Q: The target is a UspA domain-containing protein from Caldisericota, possibly a single domain of it: MFKVIILSYDFSKFSEMAIPYVKEFRNFGTEKVILVTALEYEGLSARLVSRSVELSEYKENTIKRLEPVKKEFEEVGLDVGVFVEYGIASEIIVKEAIEEKAGLIIMGALGSGLASNLLGSTVQNVLKISPVPVFIVPAK

The starting binder is a nanobody, numbered sequentially like the target: DVQLVESGGGLVQPGGSLRLSCAASESTFSGYDMAWYRQGPGEQRELVAVITPRGGAAYADSVKGRFTISRDNAKNMVYLLMSNLRPEDTAVYYCNRLGSTPWGQGTQVTVSS

Modelled complex:
């Protein structure tokens, strides 16, 4: 049932707190985890285009930054996919879950934005549209 | 799978206009930032314009005020309206998800008098 799972990862401490939980799913039959990182263009990306910075380099560097997390999961016997794309985070996460036939999405409760509420906006939007269970890791 | 078909290129005189089109699959298009790139003879591919799913757009300095990117989310289409074309705009033009590596064949734009 949980052979393939999605981990939404945004480099925040909240997404890092989800890593031990993903490892535990190996004990429940999980074989593969897909790391999904959405790059948001509307703020920082507009400046990158304006300054002639190569946006594909930013995507490539993000993939490289995921290598330590990928190795952590590989060390416990999980197969690991990596998916980094520009766009709306909640839509990318859900579309990747559908395309990979994942049975579960795992997310931290908060993201890298201002964390003054209980649930981040990406989590709230994923809950509205996800066709699969969402496992939310608390901020504590 | 990324499937992209660029069209609308051709030979045009300086000061002329062209409209490029990009047809994409729904899985390639929906929810993603889309972009136009170009590659001139002997040059590296460069980013020309970006458009978000909600229609926000940004442009390279070399094309600001002359090029307009747009998208039709219902048809999974991206467009580039190019005005006041100059010889330095001569290139093969490509569309893609922003930052993605599978490229289509592109469409040739040649600006020559």
């Amino acid at each position: 049932m949980f052979k393939v799972i999605i981990l939404s990862y945004d480099f925040s401490k909240f997404s890092e707190m989800a890593i031990p939980y993903v490892k535990e799913f190996r004990n429940f039959g999980t074989e593969k985890v897909i790391l999904v990182t959405a790059l948001e263009y509307e703020g920082l990306s507009a400046r990158l285009v304006s300054r002639s910075v190569e946006l594909s380099e930013y995507k490539e560097n993000t993939i490289k930054r995921l290598e330590p997390v990928k190795k952590e999961f590989e060390e416990v016997g999980l197969d690991v996919g990596v998916f980094v794309e520009y766009g709306i985070a909640s839509e990318i996460i859900v579309k990747e879950a559908i395309e990979e036939k994942a049975g579960l999405i795992i997310m931290g409760a908060l993201g890298s934005g201002l964390a003054s509420n209980l649930l981040g906006s990406t989590v709230q939007n994923v809950l509205k549209i996800s066709p699969v269970p969402v496992f939310i890791v608390p901020a504590k | 799978d990324v499937q992209l078909v660029e069209s609308g290129g051709g030979l045009v005189q300086p000061g002329g206009s062209l409209r490029l089109s990009c047809a994409a699959s729904e899985s390639t298009f929906s929810g993603y930032d889309m972009a136009w790139y170009r590659q001139g003879p002997g040059e590296q591919r460069e980013l020309v314009a970006v458009i978000t799913p909600r229609g926000g757009a940004a442009y390279a300095d070399s094309v600001k005020g002359r090029f307009t990117i747009s998208r039709d989310n219902a048809k999974n289409m991206v467009y580039l309206l190019m005005s006041n074309l100059r010889p330095e705009d001569t290139a093969v033009y490509y569309c893609n998800r922003l930052g993605s590596t599978p490229w289509g064949q592109g469409t040739q734009v040649t600006v020559s008098s």

A: Every structure and outcome here is a computed prediction, not a measurement.

Q: Is D to W at position 33, in the binder's CDR1, predicted to help or hinder binding?

A: It is a large predicted help. The starting design has no reliable placement, whereas W33 nestles against the target's Y41, L44, L48 and Y86 and forms a backbone-to-backbone hydrogen bond with Y86. A broad aromatic ring probably suits this hydrophobic patch far better than a small charged group. This mutant becomes the baseline.

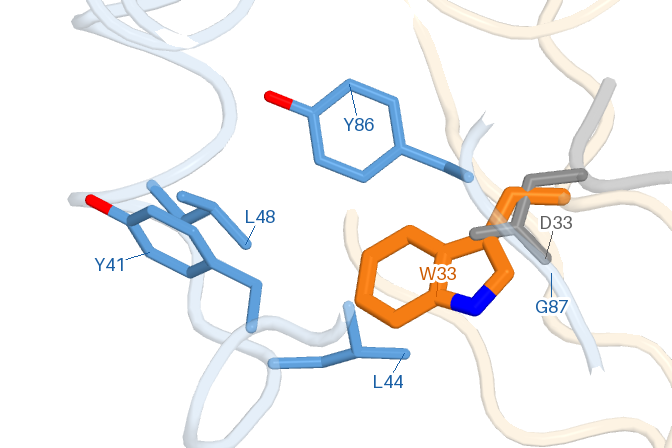
D to W at binder position 33, with the old side chain gray, the new one orange, and target Y41, L44, L48, Y86 and G87 blue. Dashes in these pictures mark polar contacts in a single prediction; the discussion ignores those that don't recur across predictions.

Q: Is binding impaired by A to D at position 58, in CDR2?

A: Yes, in the prediction. Alanine rests on the target's L44 and S45. Aspartate instead meets target residues 46 to 49, hydrogen bonding to the backbone of R47, L48 and V49. Those bonds may not repay the cost of putting a charge beside hydrophobic residues. A58 stays.

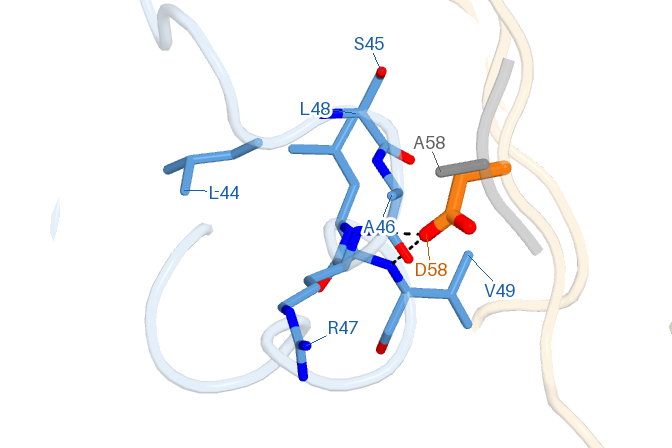
A to D at position 58, with target residues L44 through V49.

Q: Does pairing Y to D at position 32 with P to L at position 53 enhance affinity?

A: No, predicted affinity is greatly diminished. In the baseline, CDR1's Y32 lies against the target's F83, E85, I92 and K95, and CDR2's P53 against I88. The mutant cannot be placed reliably. Aspartate near the target's E85 may be unfavorable, but the two mutations cannot be judged separately.

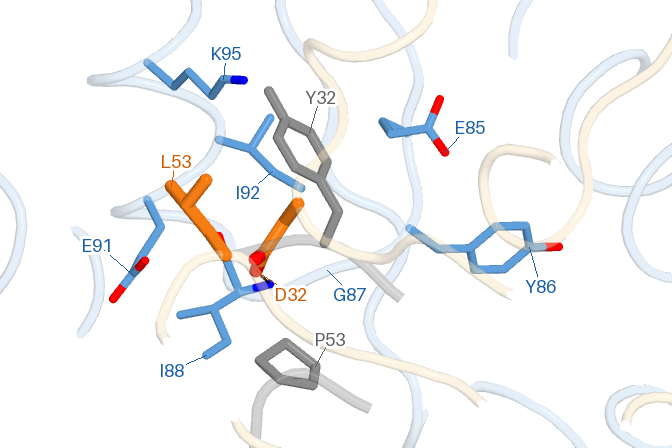
Y to D at 32 and P to L at 53, with target E85, I88, I92 and K95.

Q: What consequence does A to G at position 58 have?

A: Modelled binding becomes weaker. Glycine gives up alanine's contact with the target's L44 and S45 and only grazes V49, suggesting that even a methyl group provides useful packing here.

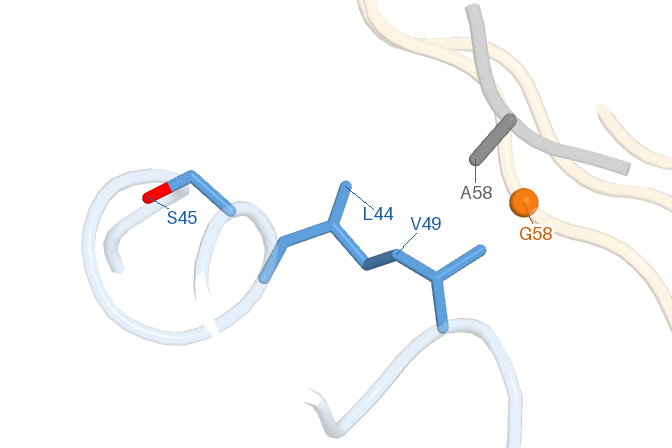
A to G at position 58, with target L44, S45 and V49.

Q: Will L to F at position 98, in CDR3, make the nanobody bind worse?

A: Yes, it is expected to. Both side chains contact the target's L55 and Y86. Elsewhere, binder E26 gains a salt bridge with target K95, but binder Y32 loses K95 and binder A58 loses target S45. The bulkier ring may nudge the whole nanobody out of its fit.

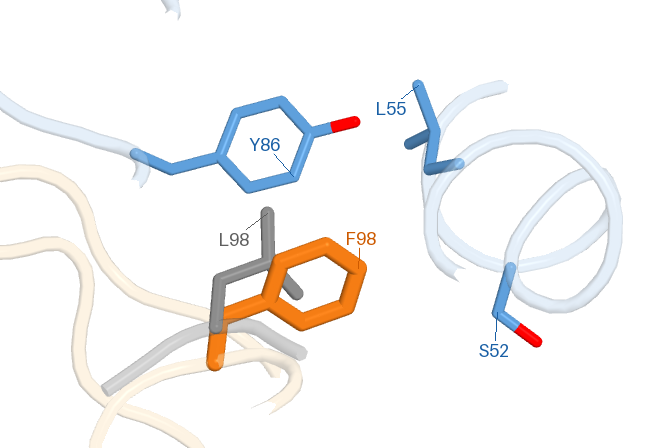
L to F at position 98, with target S52, L55 and Y86.

Q: After S to A at position 30, in CDR1, does the binder attach better?

A: No, less well in the model. Serine hydrogen bonds to the target's K95, while alanine can do so only through its backbone. The missing hydroxyl is a plausible cause.

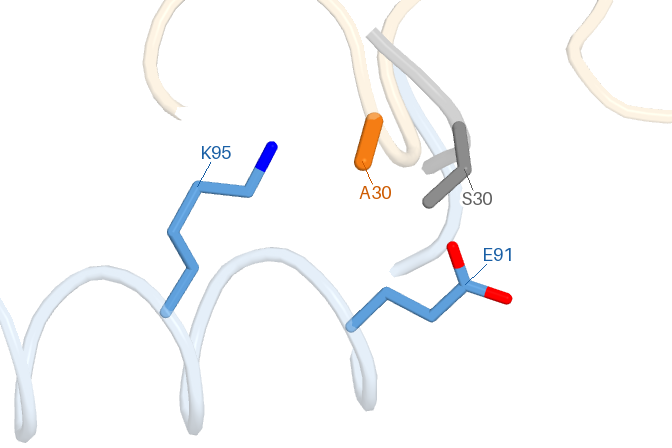
S to A at position 30, with target E91 and K95.

Q: What is the verdict on T to W at position 28 together with R to H at position 97?

A: A predicted hindrance. In CDR1, W28 leans on the target's K95 where threonine made a hydrogen bond. In CDR3, H97 still touches target E85 and makes a backbone hydrogen bond to K59, but arginine's salt bridge with E85 is gone. Either loss could be responsible.

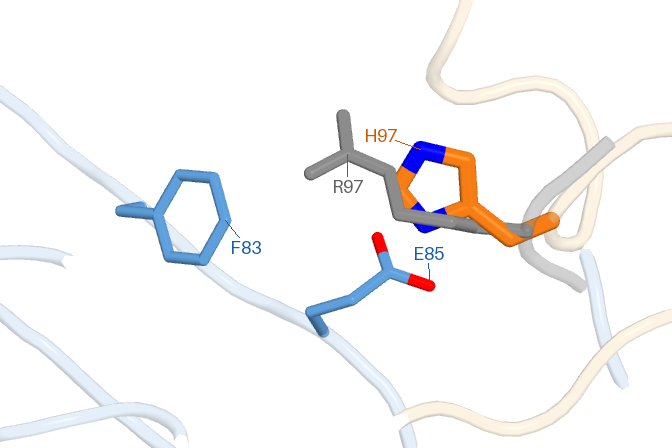
R to H at position 97, with target F83 and E85.

Q: Does G to A at position 99, in CDR3, impair binding?

A: No, computed binding is preserved. Alanine keeps the backbone hydrogen bond to the target's K59 and adds contact with S56 and Y86. The methyl fits without a clear benefit, so the baseline keeps glycine.

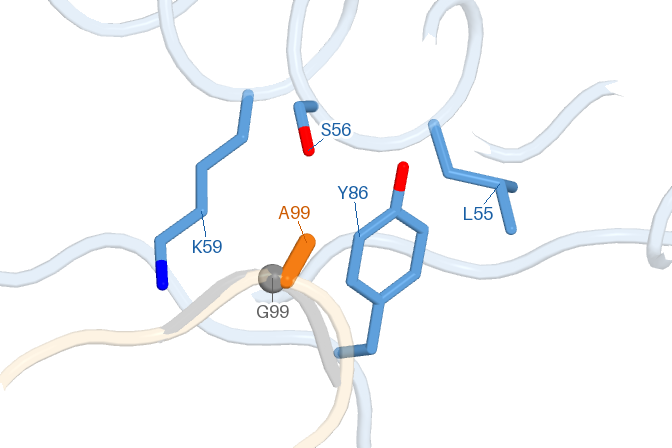
G to A at position 99, with target L55, S56, K59 and Y86.

Q: Does R to N at position 97 enhance affinity?

A: No, predicted affinity falls sharply, and no dependable binding arrangement remains. Short, neutral asparagine cannot reproduce arginine's salt bridge with the target's E85. This single mutation suggests that the charge pair is an anchor.

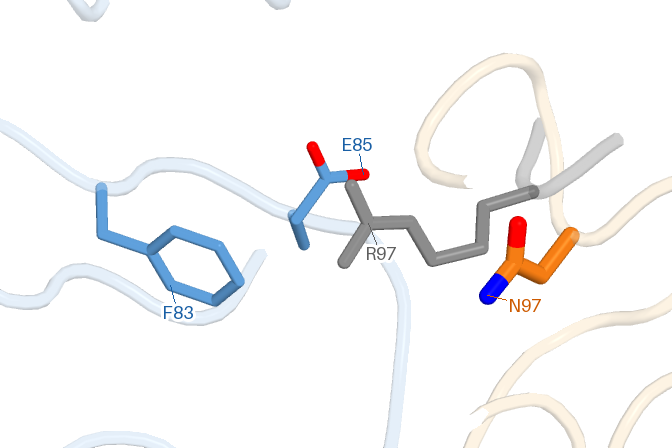
R to N at position 97, with target F83 and E85.

Q: What does L to Q at position 98 do to binding?

A: It weakens it in the model. Leucine sits against the target's L55 and Y86, while polar glutamine only brushes K59, E85 and Y86. The binder's R97 also loses its salt bridge and G99 its backbone hydrogen bond, so leucine's packing probably steadies the loop.

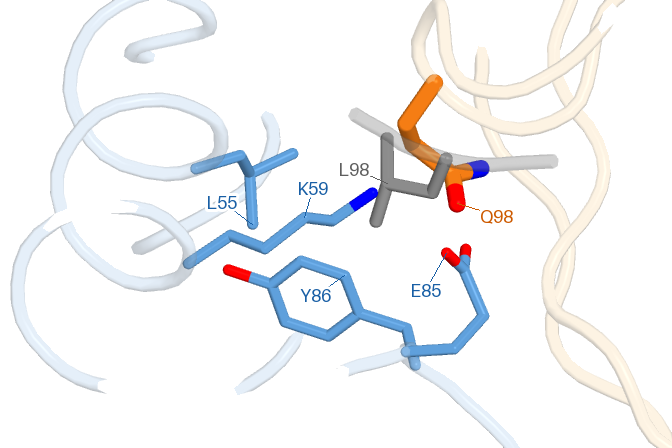
L to Q at position 98, with target L55, K59, E85 and Y86.

Q: Will the mutant with S to K at position 27 and Y to R at position 32 bind worse?

A: Yes, far worse by prediction, with no credible placement. Binder S27 only skims the target's E99, whereas Y32 has extensive contacts. Two new positive charges near the target's K95 could be unwelcome, though neither mutation can be singled out.

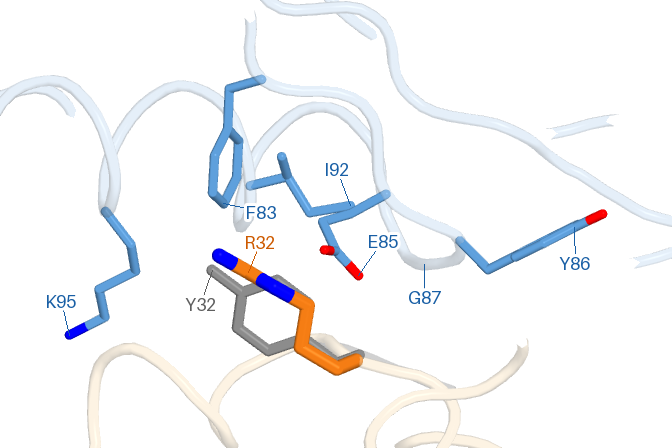
Y to R at position 32, with target F83, E85, I92 and K95.

Q: With Y to L at position 32, does the binder attach better?

A: Yes, it is predicted to, and this becomes the baseline. Leucine keeps the target's E85 and I92 but leaves F83 and K95. Binder T28 now rests on K95, and binder E26 lies against the like-charged target E99. Binder G31 and G99 lose backbone hydrogen bonds to target E91 and K59. These mixed changes don't clearly explain the gain; a compact hydrophobic side chain may simply sit better.

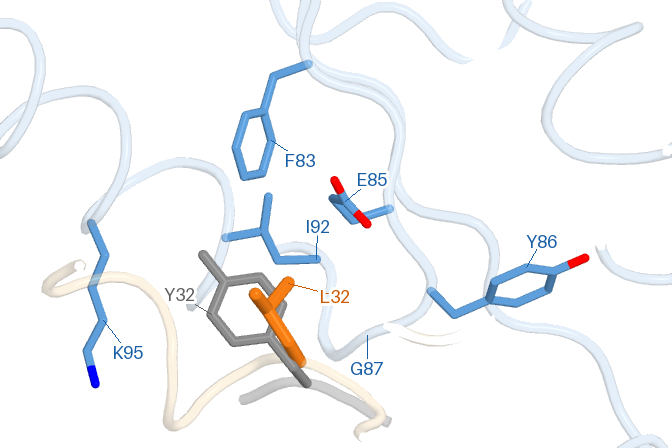
Y to L at position 32, with target F83, E85, I92 and K95.

Q: Is E to A at position 26, in CDR1, a help or a hindrance?

A: Neither, as modelled. Alanine removes the like-charge pairing with the target's E99 but also most of the contact, and the effects may cancel. E26 stays.

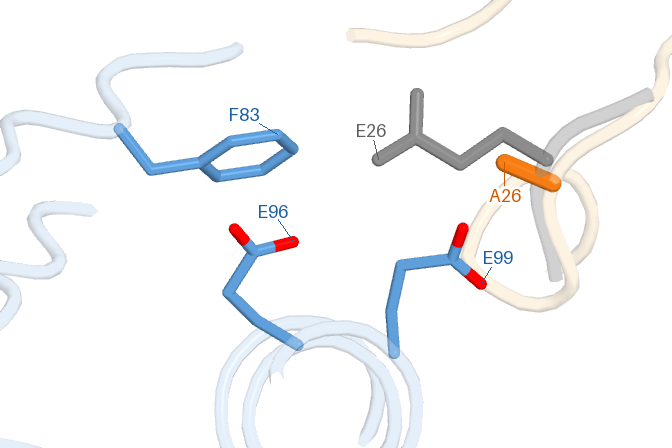
E to A at position 26, with target F83, E96 and E99.

Q: On this baseline, does A to D at position 58 impair binding?

A: Yes, predicted binding is severely impaired. Alanine here lightly touches the target's S45 and V49, and aspartate only skirts L44, S45 and L48. Over in CDR3, hydrogen bonds from the L98 backbone to target K59 and from S100 to target E85 disappear. A charge here seems to disturb the wider fit.

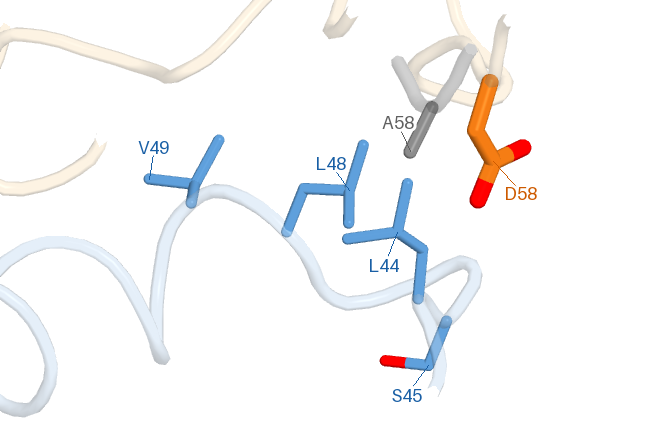
A to D at position 58, with target L44, S45, L48 and V49.

Q: Does W to Q at position 33 enhance affinity?

A: No, computed affinity is diminished. Glutamine retains the packing and backbone hydrogen bond with the target's Y86 but loses L44, L48 and G87. Binder L32 gains target F83, while binder S100 loses its bond to target E85. The ring's hydrophobic coverage appears to matter beyond the backbone pairing.

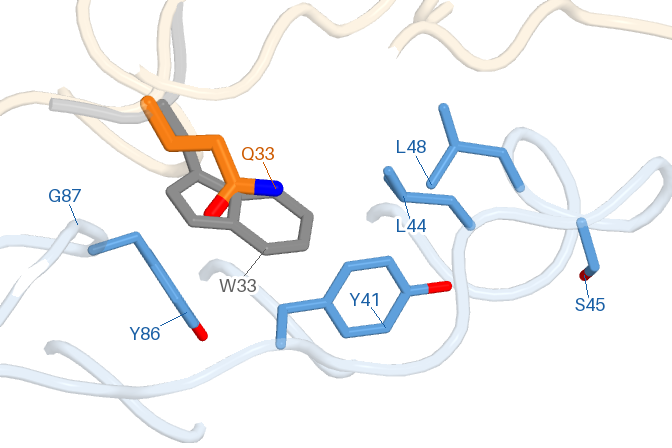
W to Q at position 33, with target Y41, L44, L48, Y86 and G87.

Q: What follows from S to T at position 27?

A: Predicted binding is essentially unchanged. Serine has only slight contact with the target's K95 and E99, while threonine hydrogen bonds to E99 through both side chain and backbone. Such bonds may gain little over bonds to water. S27 stays.

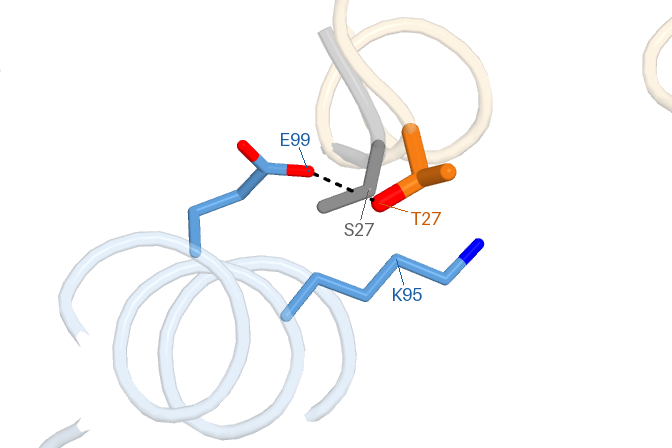
S to T at position 27, with target K95 and E99.

Q: Will S to E at position 100, in CDR3, make binding worse?

A: Yes, much worse in the model. Serine hydrogen bonds to the target's K59 and E85, whereas glutamate hardly reaches K59. It is probably too long for the site and repelled by E85.

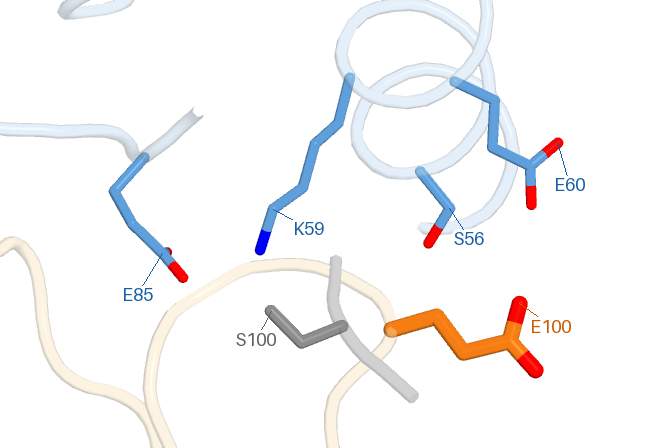
S to E at position 100, with target S56, K59, E60 and E85.

Q: After F to I at position 29 plus G to A at position 99, does the binder attach better?

A: Yes, far better by prediction, and both are kept. Where glycine only grazed the target's S56 and K59, A99 fits against L55, S56 and Y86. Neither residue at 29 holds a steady target contact, yet CDR1 shifts. Binder S27 gains a hydrogen bond to target K95 as S30 loses one, the T28 backbone bonds to target E99, and binder E26 leaves E99. Isoleucine may reshape the loop, but A99 alone was neutral only on an earlier baseline, so the credit stays with the pair.

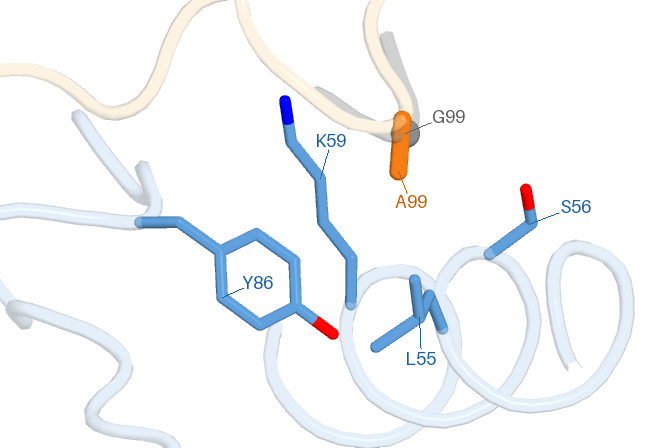
G to A at position 99, with target L55, S56, K59 and Y86.

Q: Which design is best overall?

A: The one carrying I29, L32, W33 and A99, which has a confidently modelled interface and is predicted to bind far better than the start: DVQLVESGGGLVQPGGSLRLSCAASESTISGLWMAWYRQGPGEQRELVAVITPRGGAAYADSVKGRFTISRDNAKNMVYLLMSNLRPEDTAVYYCNRLASTPWGQGTQVTVSS

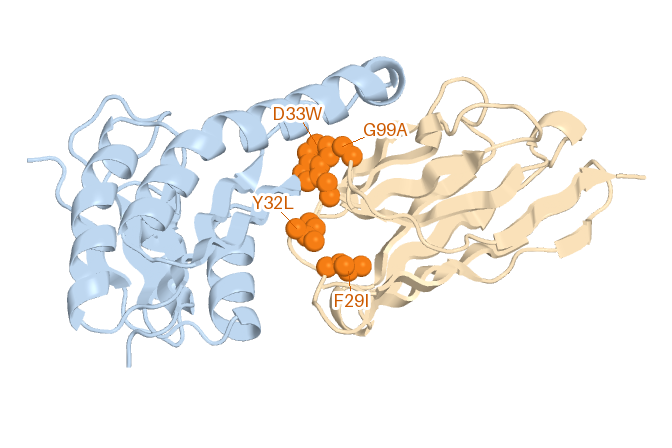
The final complex, with the target pale blue, the binder pale orange and the mutated side chains as orange spheres.

Q: What does this target want from a binder?

A: The predictions favor hydrophobic packing around the target's Y86. Binder position 33 wants a large aromatic covering target Y41, L44, L48 and Y86. Leucine suits 32, against target E85 and I92, and 98, against L55 and Y86. Alanine suits 58, beside target L44 and S45, and alanine at 99 is favored together with isoleucine at 29.

Polar contacts border that core: arginine at 97 pairs with target E85, serine at 100 bridges target K59 and E85, and CDR1 hydrogen bonds to target K95 and E99. Binder positions 26 and 27 tolerate the modest changes tried.

The predictions disfavor aspartate or glycine at 58, glutamate at 100, glutamine at 33 or 98, phenylalanine at 98, alanine at 30 and giving up R97. Charges at 32 are suspect, though they appear only in double mutants.